A serine set among the alanines of a helix marked this site on the target, a phosphoenolpyruvate--glycerone phosphotransferase from Actinomycetes. The binder was a nanobody of 119 residues.

Target sequence, possibly one domain of the enzyme: MANVGIVLISHSRALAEGAAELARQMGVGEVSVEPAGGTEDGGLGTSIDLLEAAVRKADGGGGVVLIADLGSSVLTAKTYLEDLEEDTEVVLADAPFVEGAVAAASAAAGGADVAGVTTAAGEAYQFRKT

Starting nanobody: EVQLVESGGGLVQPGGSLRLSCAASGFPFGWAGFSWVRQAPGKGLEWIGRIMLQGYAKYNPSLQSLVTISRDNSKNTLYLQMNSLRAEDTATYYCARISFDEGGALDYWGQGTTVTVSS

In silico complex, binder last:
Amino acid sequence: MANVGIVLISHSRALAEGAAELARQMGVGEVSVEPAGGTEDGGLGTSIDLLEAAVRKADGGGGVVLIADLGSSVLTAKTYLEDLEEDTEVVLADAPFVEGAVAAASAAAGGADVAGVTTAAGEAYQFRKT
Amino acid sequence: EVQLVESGGGLVQPGGSLRLSCAASGFPFGWAGFSWVRQAPGKGLEWIGRIMLQGYAKYNPSLQSLVTISRDNSKNTLYLQMNSLRAEDTATYYCARISFDEGGALDYWGQGTTVTVSS
Repeated sequence: MANVGIVLISHSRALAEGAAELARQMGVGEVSVEPAGGTEDGGLGTSIDLLEAAVRKADGGGGVVLIADLGSSVLTAKTYLEDLEEDTEVVLADAPFVEGAVAAASAAAGGADVAGVTTAAGEAYQFRKT
Repeated sequence: EVQLVESGGGLVQPGGSLRLSCAASGFPFGWAGFSWVRQAPGKGLEWIGRIMLQGYAKYNPSLQSLVTISRDNSKNTLYLQMNSLRAEDTATYYCARISFDEGGALDYWGQGTTVTVSS
């Protein structure tokens, strides 16, 4: 059974790549986490084409969960979802960017489906560091 | 120091059930994942399953109908429930912490607890 894939959408290429690196460690080598950060030229912003490519790469057949850093990344994700084929399960989670990515990867490594991964990502808002 | 201590092993009759515990200390339990692994006498290690941060667990397909892994973060304890035990389930059972810095390797192991399934 294929694990749920995770895509991290950010205004910053470096932020998306760093968050993906961390989340992959929680995935224990079994969860695809793909960044979609910055513009295609490497500048600040978002790219729906990079998001589409990341989703294709992350999708192993178990669905894909998207996590966004800021408001325009959310809008890019929503725009992408409006055009999505109905037989592809992609969901945008309401989650903190880094902590949600870690929680999502952990849940996916535990065999959770899209609904479970989405829920786990959102529960990261409850994590305390003190 | 990181410590994992298994308990709850012993002699059980075929068809019986047993719950093993693993008490953890020396690290933030709620941010850790864990595996249960067993080793039958004279055999290699067999992975049972793992439990991740939010309590989602993935299992060895050959064992998934017989075992349940759970965790209680308020007690820093993880559990292995085993049902319908058979003679081939006789083994030493270990809990181990998943190292996220090492790609999911198991970095700290408990001493093991022995389960014997016999009439």

All structures and outcomes here were computed, and none was tested by experiment. Residues are numbered sequentially along each chain, not by an antibody scheme.

At the start, the binder's CDR2 loop lay against that serine, S106, and its neighbors, while binder R50 and K58 formed salt bridges with target E30. W31 of CDR1 rested on target F127, and F100 of CDR3 on target Q25 and M26.

## Step 1: R50W and A57R

With R50W and A57R in CDR2, the predicted hold on the target loosened greatly. R50 had touched target V28, paired with E30 and hydrogen-bonded to the A109 backbone, while A57 had bonded backbone to backbone with target G110. Tryptophan cannot form a salt bridge, but the variant could not be placed reliably, and neither change could be blamed alone. Both were dropped.

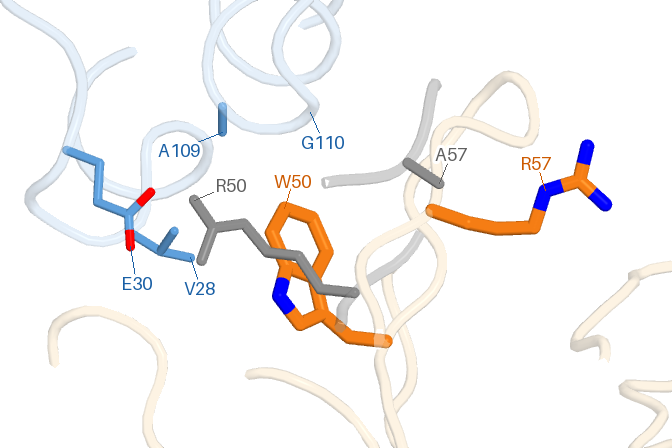
R50W and A57R near target V28, E30, A109 and G110, with old side chains gray, new ones orange and target residues blue. Each close-up shows one of several predicted models, with close polar atoms joined by dashes; the text counts only contacts that most of the models share.

## Step 2: Q54G

Q54G in CDR2 was evaluated for its effect on binding, and the computed call was unfavorable. The glutamine had rested against target A120, and without it no dependable binding geometry emerged. Glycine presumably gave up that contact and made the loop more flexible. Q54 stayed.

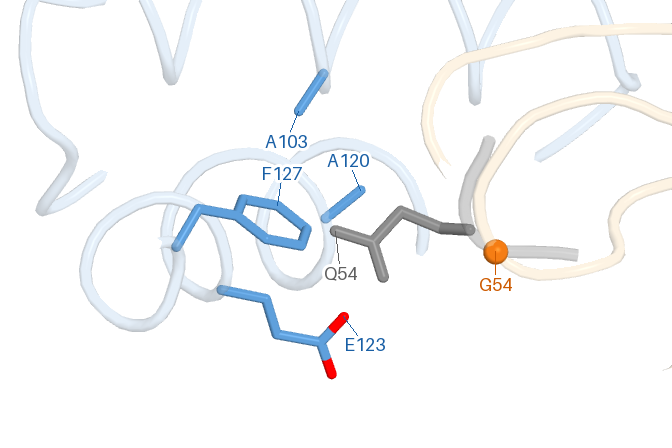
Q54G with target A103, A120, E123 and F127.

## Step 3: M52S

The M52S variant was predicted to lose much of its affinity. This CDR2 methionine had covered target S106 and A109, and the shorter serine probably left that surface poorly filled, although its position on the target remained uncertain. The starting design was still the running best.

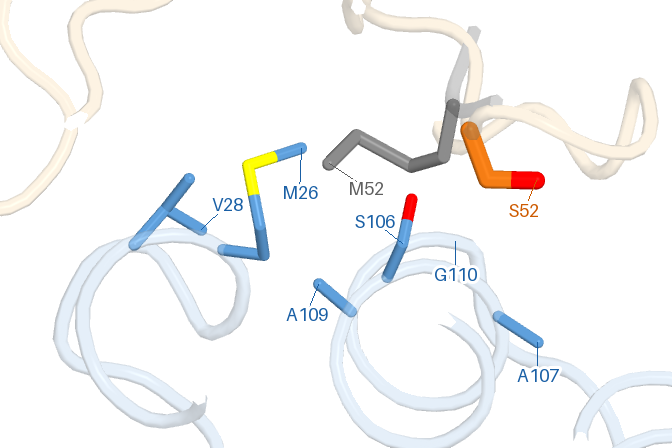
M52S beside target M26, V28, S106 and A109.

## Step 4: Q54H and Y56L

With Q54H and Y56L, the modelled hold became far weaker. Q54 had touched target A120, while Y56, also in CDR2, had spread across target A107, G110, A112 and G116 and hydrogen-bonded to the G116 backbone. Such small residues offer a flat surface that may suit a ring better than a branched leucine. However, no trustworthy complex was obtained, and the two effects could not be separated. Neither change was kept.

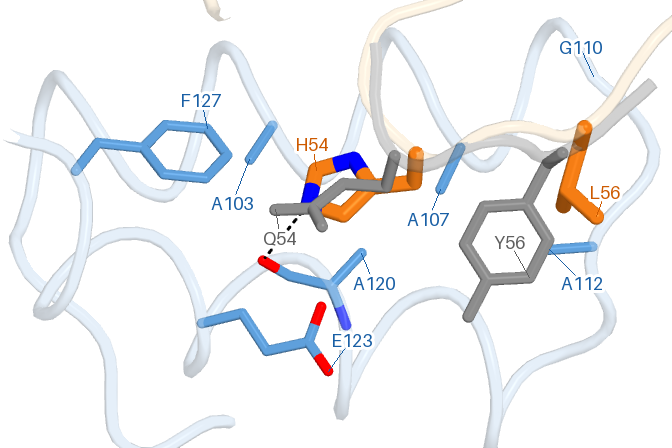
Q54H and Y56L with target A107, G110, A112 and A120.

## Step 5: G103F

For G103F in CDR3, the predicted effect on binding was neutral. Glycine had only grazed target V28 and G29, whereas phenylalanine lay against target R24 and Q25. Contact between a nonpolar ring and these polar residues apparently brought no net benefit, and the running best was unchanged.

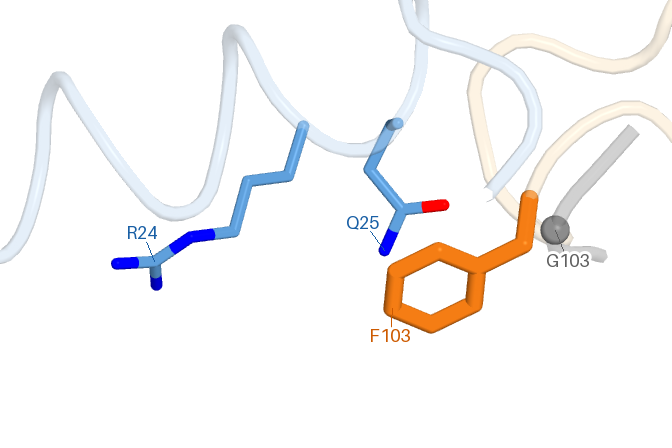
G103F next to target R24 and Q25.

## Step 6: M52Q

The M52Q variant gained predicted affinity and became the running best. Glutamine preserved methionine's packing on target S106 and A109, and added hydrogen bonds to the S106 side chain and the backbones of target M26 and S106. The two side chains are similar in reach, so the benefit probably came from the amide, which can both donate and accept hydrogen bonds. Elsewhere, binder W31 reached target V102, and binder R50 lost its packing on target V28.

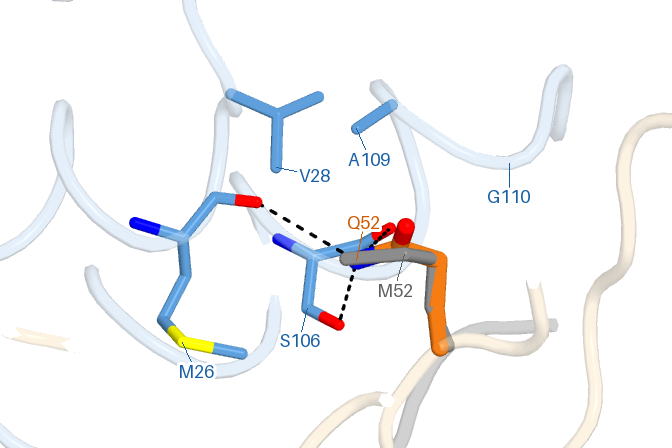
M52Q among target M26, V28, S106, A109 and G110.

## Step 7: F100Y and G103L

With F100Y and G103L in CDR3, the computed hold loosened sharply. In the running best, F100 had sat against the nonpolar target residues L22 and M26, and the G103 backbone had hydrogen-bonded to target Q25. The variant settled into no convincing arrangement, leaving the fate of those contacts unknown, and the pair was discarded.

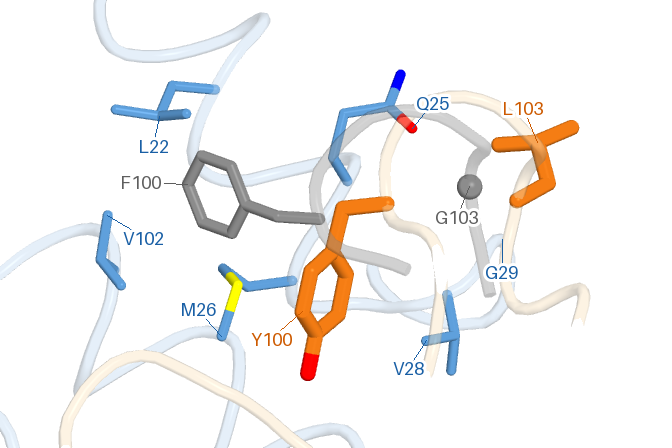
F100Y and G103L with target L22, Q25, M26, V28, G29 and V102.

## Step 8: F100Y

F100Y was evaluated alone, and the prediction for binding was strongly unfavorable. Adding a hydroxyl to the ring that had faced target L22 and M26 was thus enough to do harm without G103L. The polar group may have been hard to accommodate in this background, but there was no reliable structure to show it. The running best kept F100.

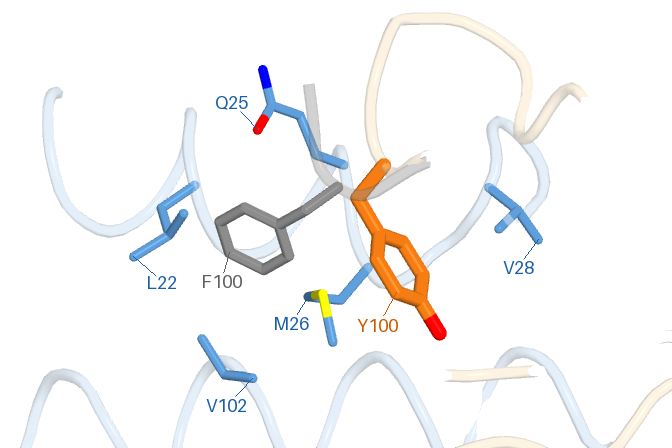
F100Y near target L22, Q25, M26, V28 and V102.

## Step 9: G33A and F100Y

The variant with G33A and F100Y gained greatly in predicted affinity, and both changes joined M52Q in the running best. Y100 kept the contacts with target L22 and M26 and extended to V102. Binder I98 gained contact with target V28, while binder L53 left target M26 and binder K58 lost its salt bridge to target E30.

Since tyrosine alone had fared so badly, G33A made the difference in its presence. Yet this CDR1 alanine merely brushed target M26, as glycine had, so its contacts did not explain the reversal. It may have steadied the loops in a shape that suited tyrosine. G33A was never tried alone.

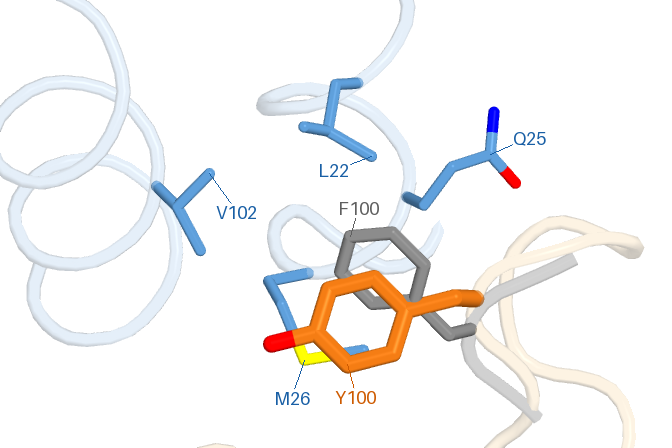
F100Y with target L22, Q25, M26 and V102.

## Step 10: Q52S

With Q52S, the predicted hold loosened. Serine still touched target S106 but lost the packing on A109 and the hydrogen bonds to M26 and S106, probably for lack of reach. The salt bridge from binder K58 to target E30 returned without making up the loss, and Q52 was retained.

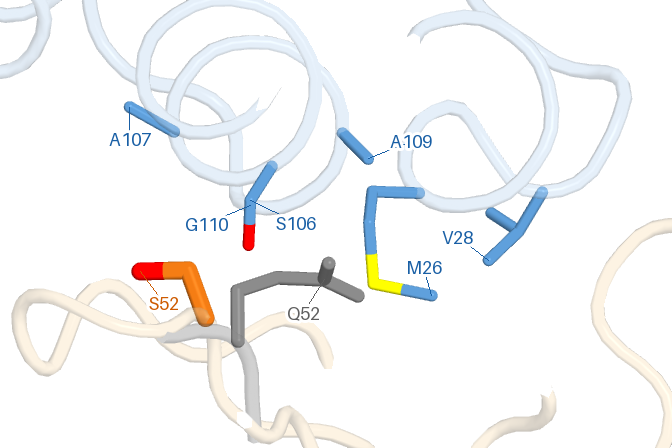
Q52S beside target M26, V28, S106 and A109.

## Step 11: Q52F and G104H

Q52F and G104H were assessed together, and the computed call on binding was strongly unfavorable. F52 lay against target V28, S106, A109 and G110 but could not reproduce glutamine's hydrogen bonds. In CDR3, where G104 had skimmed target Q25 and V28, histidine packed against V28 and bonded to the G29 backbone.

Other contacts appeared, including a hydrogen bond from binder Q54 to target S106, but binder R50, I98 and Y100 lost their links to target A109, V28 and L22, respectively. Removal of the amide was a plausible cause of the decline, though neither change was isolated. Both were rejected.

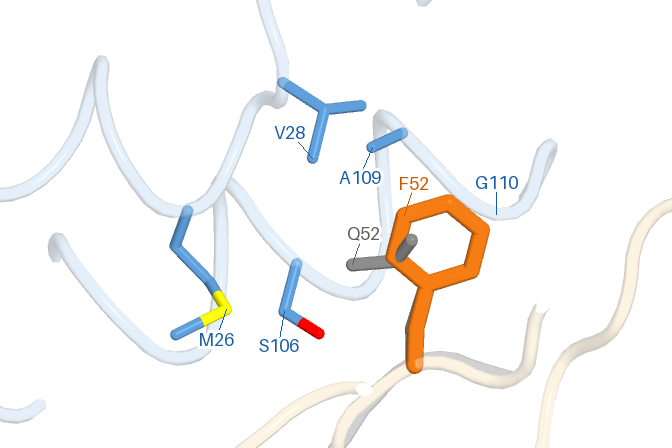
Q52F among target M26, V28, S106, A109 and G110.

## Step 12: G103L

The G103L variant gained modelled affinity and became the running best. Leucine kept the backbone hydrogen bond to target Q25 and added packing against Q25, V28 and G29. It may have fitted this helix end and loop better than phenylalanine had in step 5, although the backgrounds differed. The result also suggested that F100Y had driven the loss in step 7.

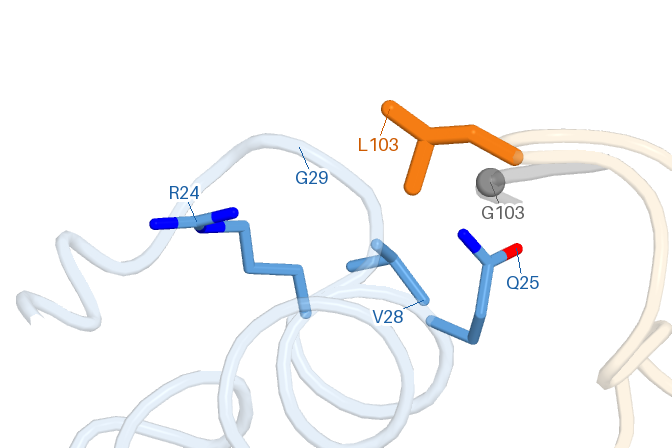
G103L with target R24, Q25, V28 and G29.

## Step 13: Q54G

With Q54G, now made in the new running best, the predicted hold weakened. By this stage Q54 was hydrogen-bonded to the backbones of target A103 and A107 and rested on A107 and A120. Glycine made no lasting contact in their place. As in step 2, the side chain appeared useful, and it stayed.

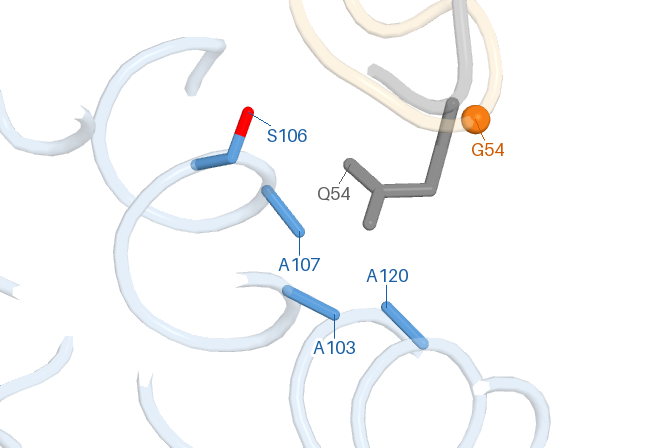
Q54G near target A103, S106, A107 and A120.

## Step 14: Q52M

For Q52M, a return to the starting residue, the predicted effect on binding was strongly unfavorable. Methionine still covered target S106 and A109, but the hydrogen bonds to M26 and S106 vanished. Binder Q54 also lost its packing on target A107, while binder K58 regained target E30. The reversal supported the inference that glutamine's polar tip mattered beyond its bulk, and Q52 was kept.

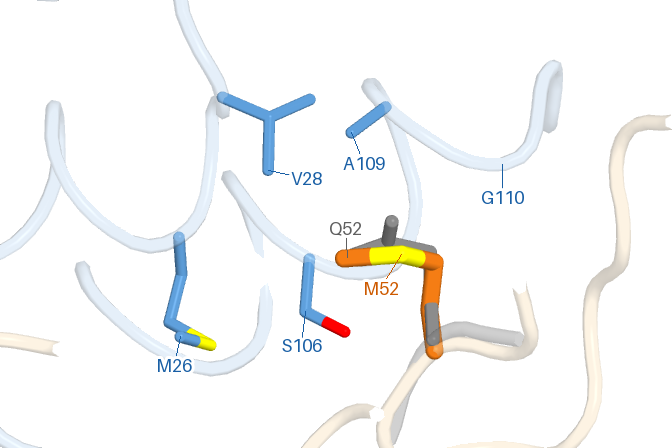
Q52M with target M26, V28, S106, A109 and G110.

## Step 15: S99A

The S99A variant suffered a large loss of predicted affinity and was set aside. This CDR3 serine had made only glancing contact with target Q25 and M26, and alanine made none that persisted. Binder L103 slipped off target V28, while the backbone of binder E102 gained a hydrogen bond to target Q25. These shifts hardly accounted for so large a loss, and the hydroxyl may instead have supported the loop's shape from within.

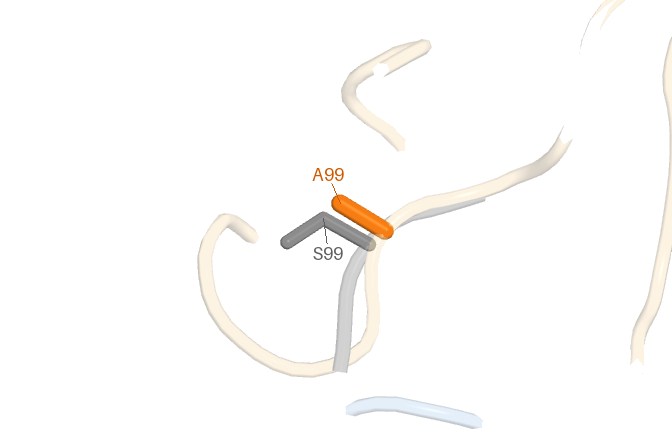
S99A, with no target residue near enough to be drawn.

## Step 16: W31L

With W31L in CDR1, the computed hold loosened markedly. Tryptophan had spanned target E99, V102 and F127, whereas leucine reached only F127. Binder R50 and I98 also lost target V28, and binder Y100 lost target V102, although the salt bridge from binder K58 returned. The broad indole ring seemed both to cover this patch and to help seat the other loops. W31 remained.

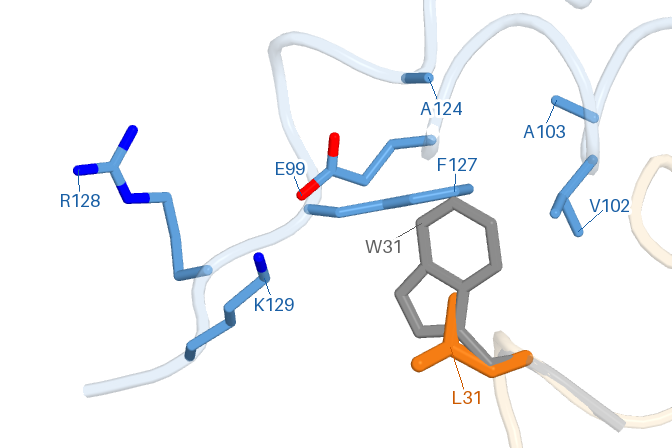
W31L near target E99, V102, A124 and F127.

## Step 17: Q52T

Q52T was evaluated for binding, and the predicted call was unfavorable. Like serine, threonine touched target S106 but gave up A109 and the hydrogen bonds to M26 and S106. Its hydroxyl probably sat too close to the binder's backbone to replace the amide. A new contact between binder W31 and target A124 did not compensate, and the running best stood.

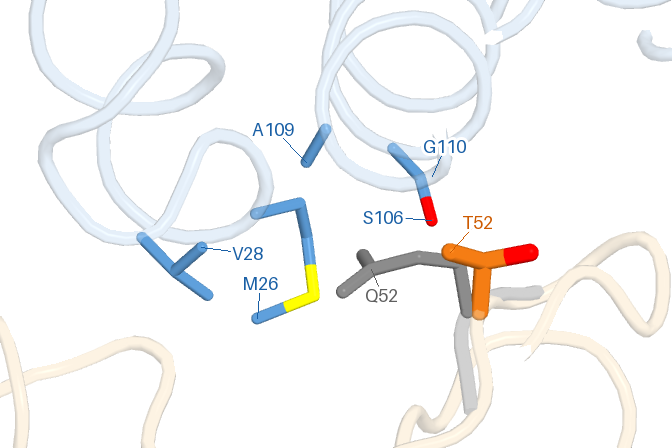
Q52T beside target M26, V28, S106, A109 and G110.

## What the predictions favored

The best design overall came from step 12. It carried G33A, M52Q, F100Y and G103L, had a confidently modelled interface, and was predicted to bind far better than the starting nanobody.

Final sequence: EVQLVESGGGLVQPGGSLRLSCAASGFPFGWAAFSWVRQAPGKGLEWIGRIQLQGYAKYNPSLQSLVTISRDNSKNTLYLQMNSLRAEDTATYYCARISYDELGALDYWGQGTTVTVSS

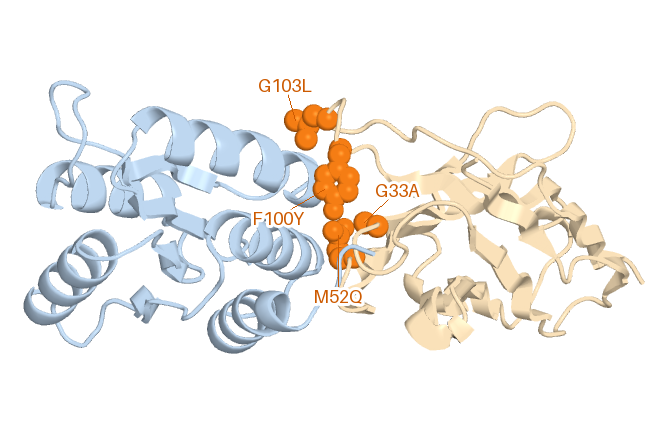
The whole final complex, with the target pale blue, the binder pale orange and the side chains that differ from the start as orange spheres.

In CDR2, the predictions favored long, neutral, polar side chains able to reach the target's backbone: glutamine at binder position 52 for target M26 and S106, and at 54 for target A103 and A107. Around these they favored broad packing, with tryptophan at binder position 31 across target E99, V102 and F127, and leucine at 103 against target Q25, V28 and G29. Tyrosine at binder position 100 suited target M26 and V102, but only with alanine at binder position 33. Binder R50 and Y56 also carried the interface and seemed worth keeping, though each was replaced only as part of a pair.

The changes to avoid in the binder were a short or nonpolar residue at 52, glycine at 54, the smaller leucine at 31, tyrosine at 100 with glycine still at 33, and removal of the S99 hydroxyl. The salt bridge from binder K58 to target E30 was a poor guide, since it reappeared in several variants predicted to bind less well. The predictions instead favored amides that reached their partners, surrounded by side chains that fitted the neighboring surface.